# Swapping side chains on a minibinder for RhoG

The starting design is an 88-residue minibinder that lays its third and fourth helices against Ras homolog family member G (RhoG), a small GTPase, here from the fish group Percomorphaceae. All structures are predictions, and every effect on binding is computed from them rather than measured.

Target sequence: MQSVKCVIVGDSGVGKTYLLHTYINKVFPRDYIPCFYGTYSTEVHVDNQQVSLTLWDSAGRDDYERFRQLSYNQADVIIICFSIANPTSSENVKRKWYPEVKRHCPDVPFVVVGTKSDLRDDQEVLETLKKQNQTTVTQQEGVTMANQIQAAKYLECASSNQEGLNEVIDEAVRAFLSHSVTTEKTCILM

Starting binder: GLKEEILEILDELIERFDGDLREMFEKMKEMIENLDDENYDEFLEMFMDFHESFAKFVFKNDVSKENIYLVYRFIDLVYEFFVELLKQ

This is the structural model for those sequences.
Amino acid sequence: MQSVKCVIVGDSGVGKTYLLHTYINKVFPRDYIPCFYGTYSTEVHVDNQQVSLTLWDSAGRDDYERFRQLSYNQADVIIICFSIANPTSSENVKRKWYPEVKRHCPDVPFVVVGTKSDLRDDQEVLETLKKQNQTTVTQQEGVTMANQIQAAKYLECASSNQEGLNEVIDEAVRAFLSHSVTTEKTCILM
Amino acid sequence: GLKEEILEILDELIERFDGDLREMFEKMKEMIENLDDENYDEFLEMFMDFHESFAKFVFKNDVSKENIYLVYRFIDLVYEFFVELLKQ
């Protein structure tokens, strides 16, 4: 069974932990799920392959850059998150998270995820942002930013339901599997 | 201090787990007992590997809440201990 290590990064408060916990609740085989320290293991089926997936949520340890650097070791795929309801978190994908990922994981594929898509048109969010001369992130803005940093995919998910969540995980694994096939062919020939 | 608390929790974890996890706890205990400025990176790499191994174990096995909380307490103490060490 192929093993995949997926590391998830992004500003505090964008909903990384909620995304992972909600996903794991759907697939975990027992009534009690450990809810701390940001490391989860599961099995997923993607493109006719069964994959042993370890999800590494660095949010619980984001205060310590050294420990986040250790979490990147042997990462197979990265998920870079921002909140659609927080345009500053989107700016930080380009300013902070993409540069950090490229520095530590130069040959590792990554996807970009806009979380909280259900809040894009929420009136309280829009009014709060307007006071700061801002608005929510549009889907086209997310796509454009992800293309500029050459993400394998741009995806969105909601905060109040499970819409988009399985696709995020599946596409992250798929990004690795597509990259891994090319890498394995290169390694075999060399 | 924190080192002694870590060693006490590792002793309890060694009693509670068998197999590969027990071996990992025993190795981490030995490394903590002999910790110096030149080998703490080796411990930290083992500690990160332990996160993945424990997550896989919990996915495949029914682990009691008490044992899970003890592991979390161990993890907290290790992070706190190394945060203090790395400030120096």

On the binder's third helix, Asp41 forms a salt bridge with target Arg66, while Leu44 and Met48 cover a hydrophobic patch around target Leu70. Further along, binder His51 and Ala55 face the strand carrying target Thr39, and binder Val58, Phe59 and Asn61 make backbone hydrogen bonds to target Arg30. The fourth helix runs from the target's Tyr32–Tyr37 loop to its Tyr64 and Phe67.

Each step makes one swap in the baseline, the best design so far.

## I75S

What happens when binder Ile75 shrinks to serine? The swap is computed to be unfavorable. This fourth-helix position touches target Tyr37 either way, but a small polar side chain probably covers the ring less well. Elsewhere, binder Phe59, Asp62 and Ile68 lose their respective contacts with target Pro29, Arg30 and Pro34.

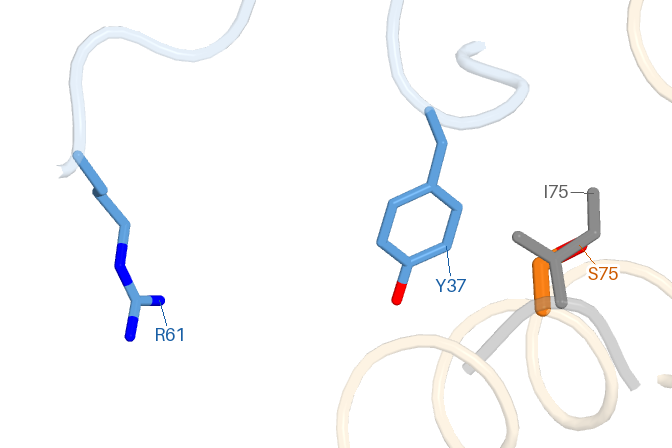
I75S beside target Tyr37 and Arg61, with the old side chain in gray, the new one in orange and target residues in blue. Here and below, any dashes link polar atoms that lie close in one sampled model; the text goes by what most predictions agree on, which may be fewer bonds.

## L44I

Can isoleucine stand in for binder Leu44 on the third helix? It is computed to be unfavorable. Leucine rests against target Leu70, and isoleucine reaches both Leu70 and Phe67, so the contacts alone do not explain the result. Isoleucine branches closer to the backbone, which may suit the helix less well.

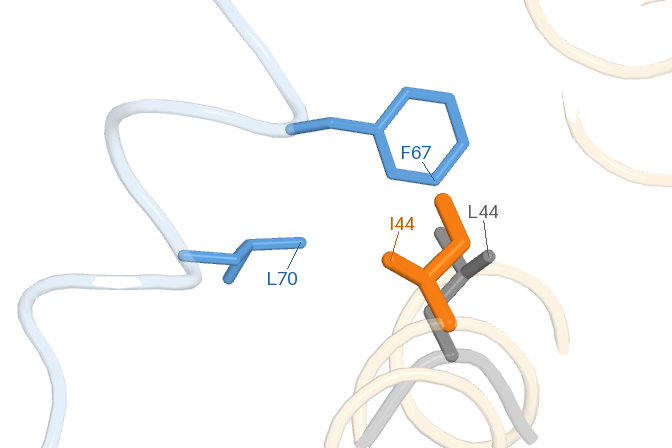
L44I with target Phe67 and Leu70.

## Y69K

Does lysine in place of binder Tyr69 make a difference? The computed effect is about neutral, and tyrosine stays. Neither side chain keeps a consistent contact with the target from this fourth-helix site, so the added charge apparently finds no partner.

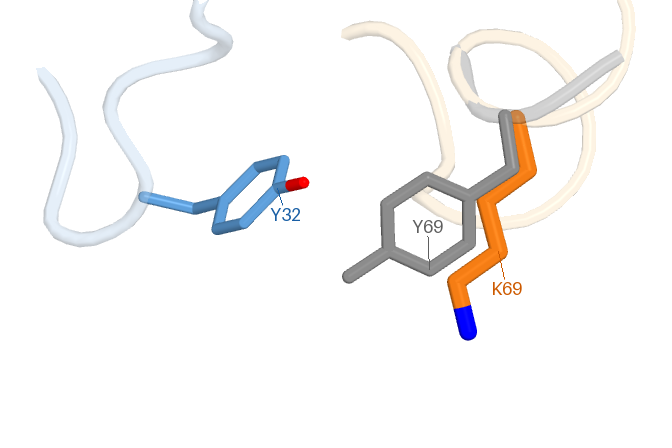
Y69K near target Tyr32.

## N61I

What about isoleucine for Asn61, in the loop joining the binder's interface helices? This step is computed to be roughly neutral and is not kept. The binder shifts, its positions 58 and 61 lose their backbone hydrogen bonds to target Arg30, and its Glu52 and Val58 part from target Thr54 and Pro34, respectively. That so much can go at no clear cost suggests these contacts are dispensable.

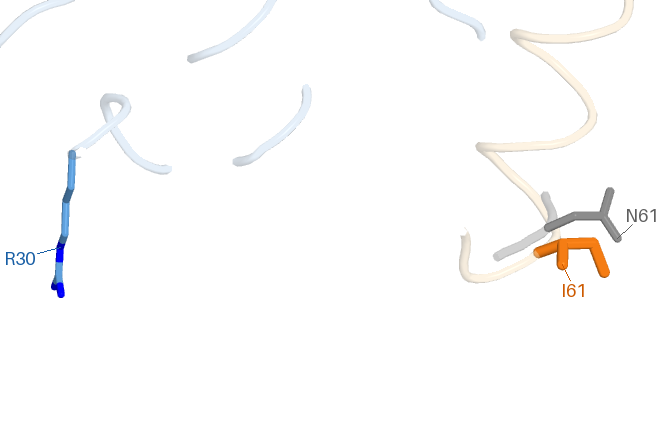
N61I alongside target Arg30.

## A55V

How does valine fare in place of binder Ala55? It is computed to be strongly unfavorable. Alanine's methyl group nestles against Thr39 and Tyr40 on the target strand, whereas the valine variant cannot be placed reliably on the target. Helix and strand probably lie too close here for a branched side chain.

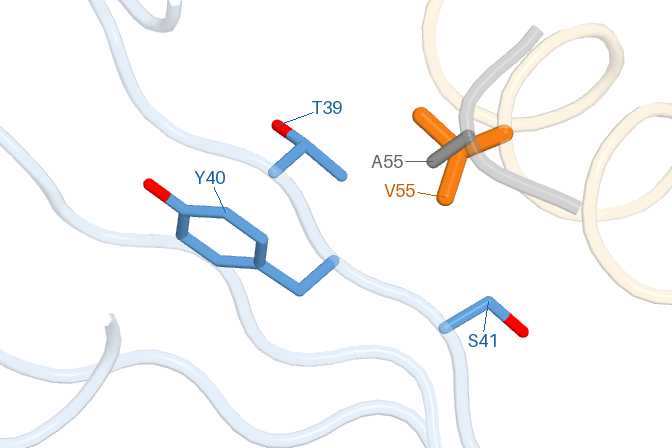
A55V with target Thr39, Tyr40 and Ser41.

## H51W

One helical turn away, what does tryptophan do at binder His51? The swap is computed to be highly unfavorable. Histidine sits against target Thr39 and Trp56, but with tryptophan the prediction finds no dependable arrangement of the complex. The larger double ring may crowd the target's strands.

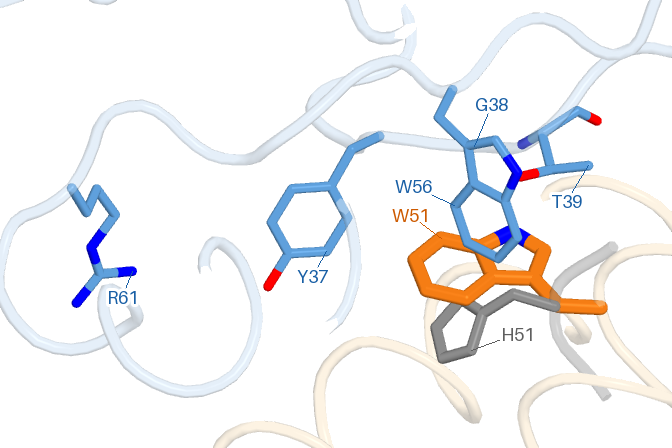
H51W among target Tyr37, Gly38, Thr39, Trp56 and Arg61.

## K65R

Does it matter whether binder Lys65 becomes arginine? The exchange is computed to be about neutral, leaving the baseline as it is. Both residues lean on target Tyr32 from the fourth helix, and either long, positive side chain can plausibly lie along that ring.

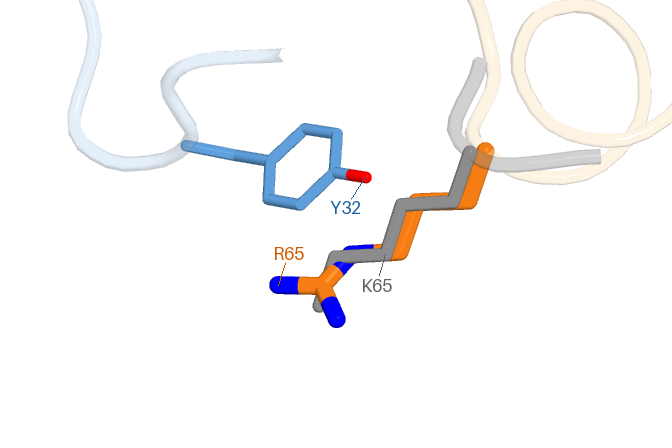
K65R next to target Tyr32.

## V58R

What follows when binder Val58, late in the third helix, becomes arginine? This swap is computed to be strongly favorable, and it enters the baseline.

Valine touches target Pro34 and makes a backbone hydrogen bond to target Arg30, while arginine only grazes target Tyr40. The binder, however, settles into a different position. Its His51 gains a hydrogen bond to target Thr39, and its Glu52, Lys56 and Phe59 give up contacts with target Thr54, Ser41 and Phe28, respectively. Since arginine itself touches so little, the benefit probably comes from this reseating.

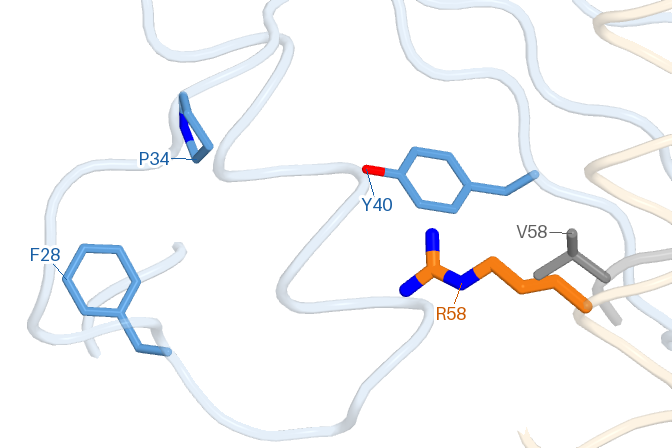
V58R with target Phe28, Pro34 and Tyr40.

## D76E

With Arg58 in place, what does lengthening binder Asp76 to glutamate do? The result is computed to be essentially neutral, so aspartate remains. A faint contact from the fourth helix to target Tyr37 gives way to one with Phe36, while binder Val83 loses target Phe67. The gain and loss may offset each other.

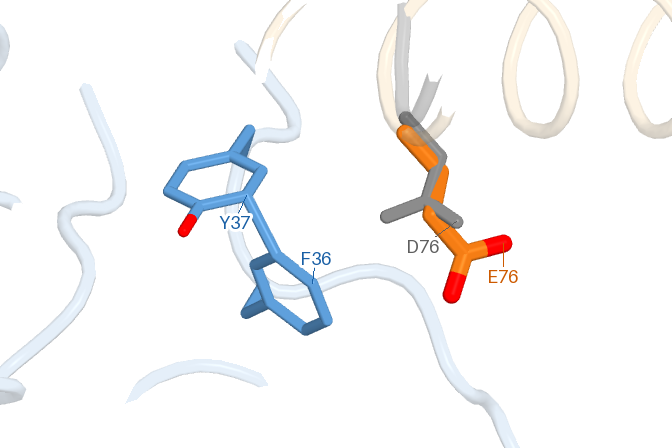
D76E beside target Phe36 and Tyr37.

## F50Y

What does one hydroxyl change, turning binder Phe50 into tyrosine? It is computed to be strongly unfavorable. Neither residue holds a contact with the target, so the interface offers no direct explanation. One possibility is that the polar group disturbs the binder's own packing around the third helix.

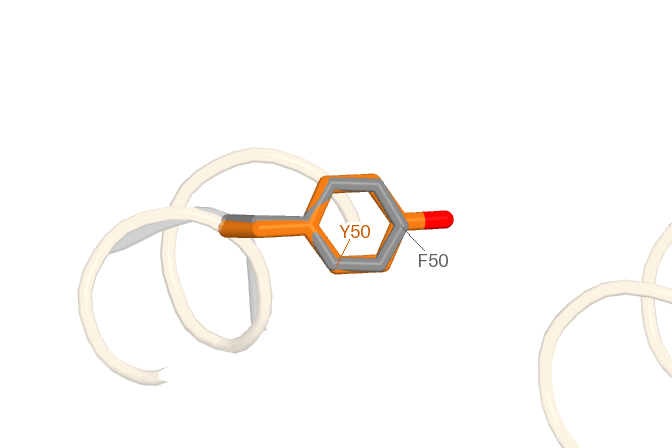
F50Y, with no target residue near enough to draw.

## A55I

How does binder Ala55 respond to isoleucine? The swap is computed to be very unfavorable. In this baseline alanine fits against target Thr39, Tyr40 and Ser41, and with isoleucine the binder's placement becomes uncertain. Together with the valine result, this points to a gap too tight for larger, branched residues.

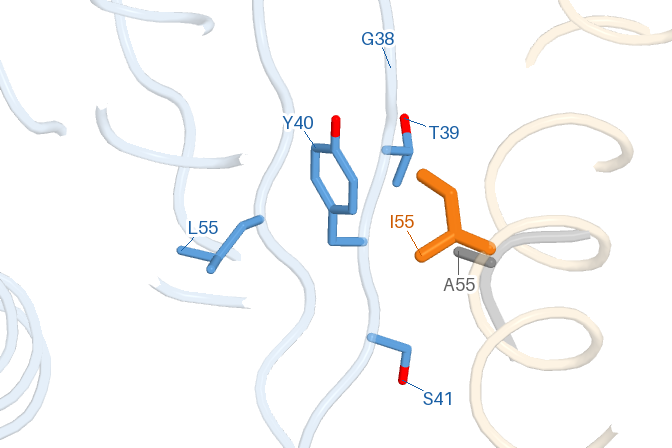
A55I overlaid on the baseline's pose, with target Gly38, Thr39, Tyr40, Ser41 and Leu55.

## Y69R

And arginine at binder Tyr69? The computed outcome is close to neutral, and the swap is set aside. Tyrosine now touches target Pro34, a contact that arginine does not maintain. As with lysine earlier, removing the ring changes little, suggesting a peripheral position.

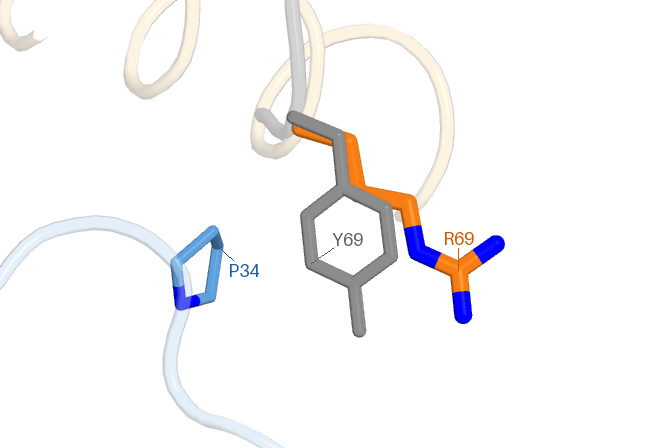
Y69R near target Pro34.

## Y40E

What if the binder's own Tyr40, on the third helix, becomes glutamate? This is computed to be about neutral, and the baseline holds. Tyrosine brushes target Arg66, but glutamate forms no lasting contact despite its complementary charge. Binder His51 also loses its hydrogen bond to target Thr39, which hints that this bond alone does not account for the gain from V58R.

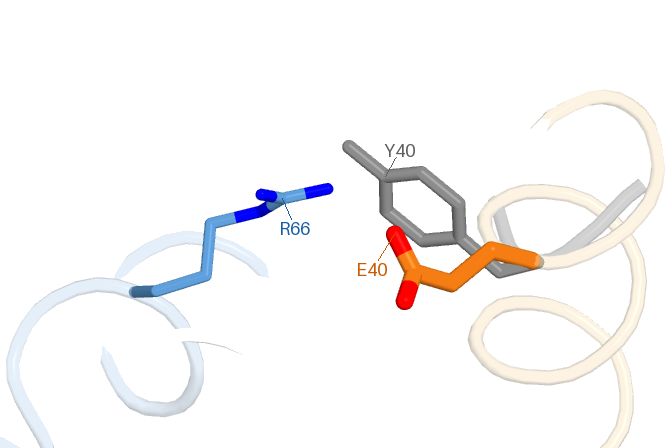
Binder swap Y40E with target Arg66.

## Y79N

What comes of replacing binder Tyr79 with asparagine? The step is computed to be unfavorable. From the fourth helix, tyrosine joins an aromatic cluster of target Tyr37, Tyr64 and Phe67, of which asparagine reaches only Tyr64. Binder Val83 also trades target Phe67 for Asp63. A short amide probably cannot replace the ring's broad surface.

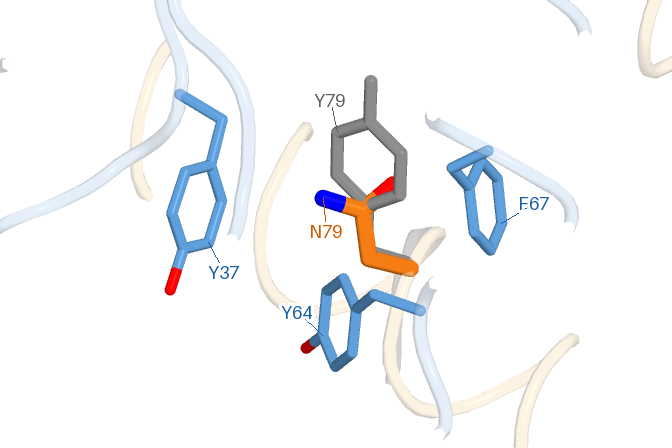
Y79N among target Tyr37, Tyr64 and Phe67.

## H51K

How does lysine fare at binder His51? It is computed to be favorable and joins the baseline.

Histidine hydrogen-bonds to target Thr39 and the backbone of Tyr37, and rests against Trp56. Lysine keeps only the bond to the Tyr37 backbone. Around it, binder Phe47 gains target Phe67, binder Glu52 gains target Trp56, and binder Val83 moves from target Phe67 to Asp63. A slim, flexible donor may reach the backbone while letting its neighbors settle closer, which would also fit the poor result with bulky tryptophan.

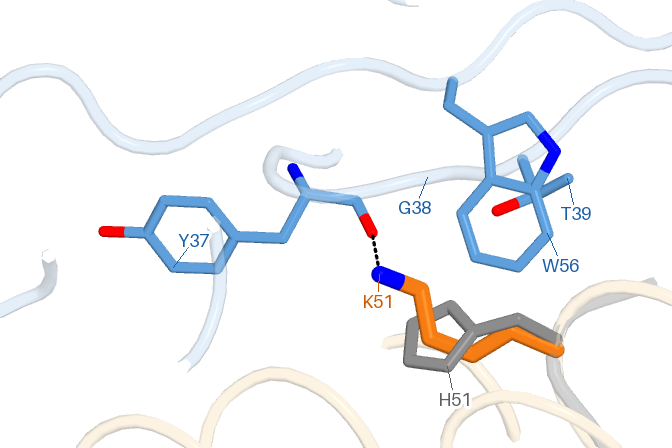
H51K with target Tyr37, Gly38, Thr39 and Trp56.

## The design with V58R and H51K

The best design carries V58R and H51K, and is computed to be far more favorable than the start, with a confidently predicted interface.

Final binder: GLKEEILEILDELIERFDGDLREMFEKMKEMIENLDDENYDEFLEMFMDFKESFAKFRFKNDVSKENIYLVYRFIDLVYEFFVELLKQ

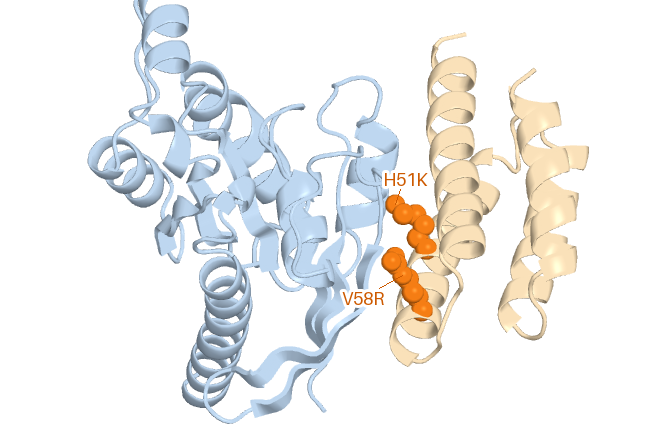
The whole final complex, with the target in pale blue, the binder in pale orange and the side chains changed by V58R and H51K as orange spheres.

## What this target wants from a binder

The predictions favor hydrophobic cover for target Trp56, Tyr64, Phe67 and Leu70, supplied by binder Leu44, Phe47, Met48, Tyr79, Phe82 and Val83. Of these, only 44 and 79 are tested: leucine is preferred to isoleucine at 44, and an aromatic ring to a short amide at 79. Modelled salt bridges flank the patch, from binder Asp41 to target Arg66 and from binder Lys87 to target Asp63, though that lysine also sits near the like-charged target Arg61.

Along target residues 37 to 43, the predictions favor a close-fitting binder helix, with a slender hydrogen-bond donor such as lysine at 51, a small alanine at 55, and arginine at 58, apparently for how it seats the binder. The binder's aromatic Phe59 and Tyr72 also line this stretch of the target.

The binder swaps to avoid, by these predictions, are larger branched residues at 55, tryptophan at 51, small polar residues at 75 or 79, and tyrosine at 50, even though that position makes no lasting contact with the target. The swaps tried at binder positions 40, 61, 65, 69 and 76 make little difference to predicted binding.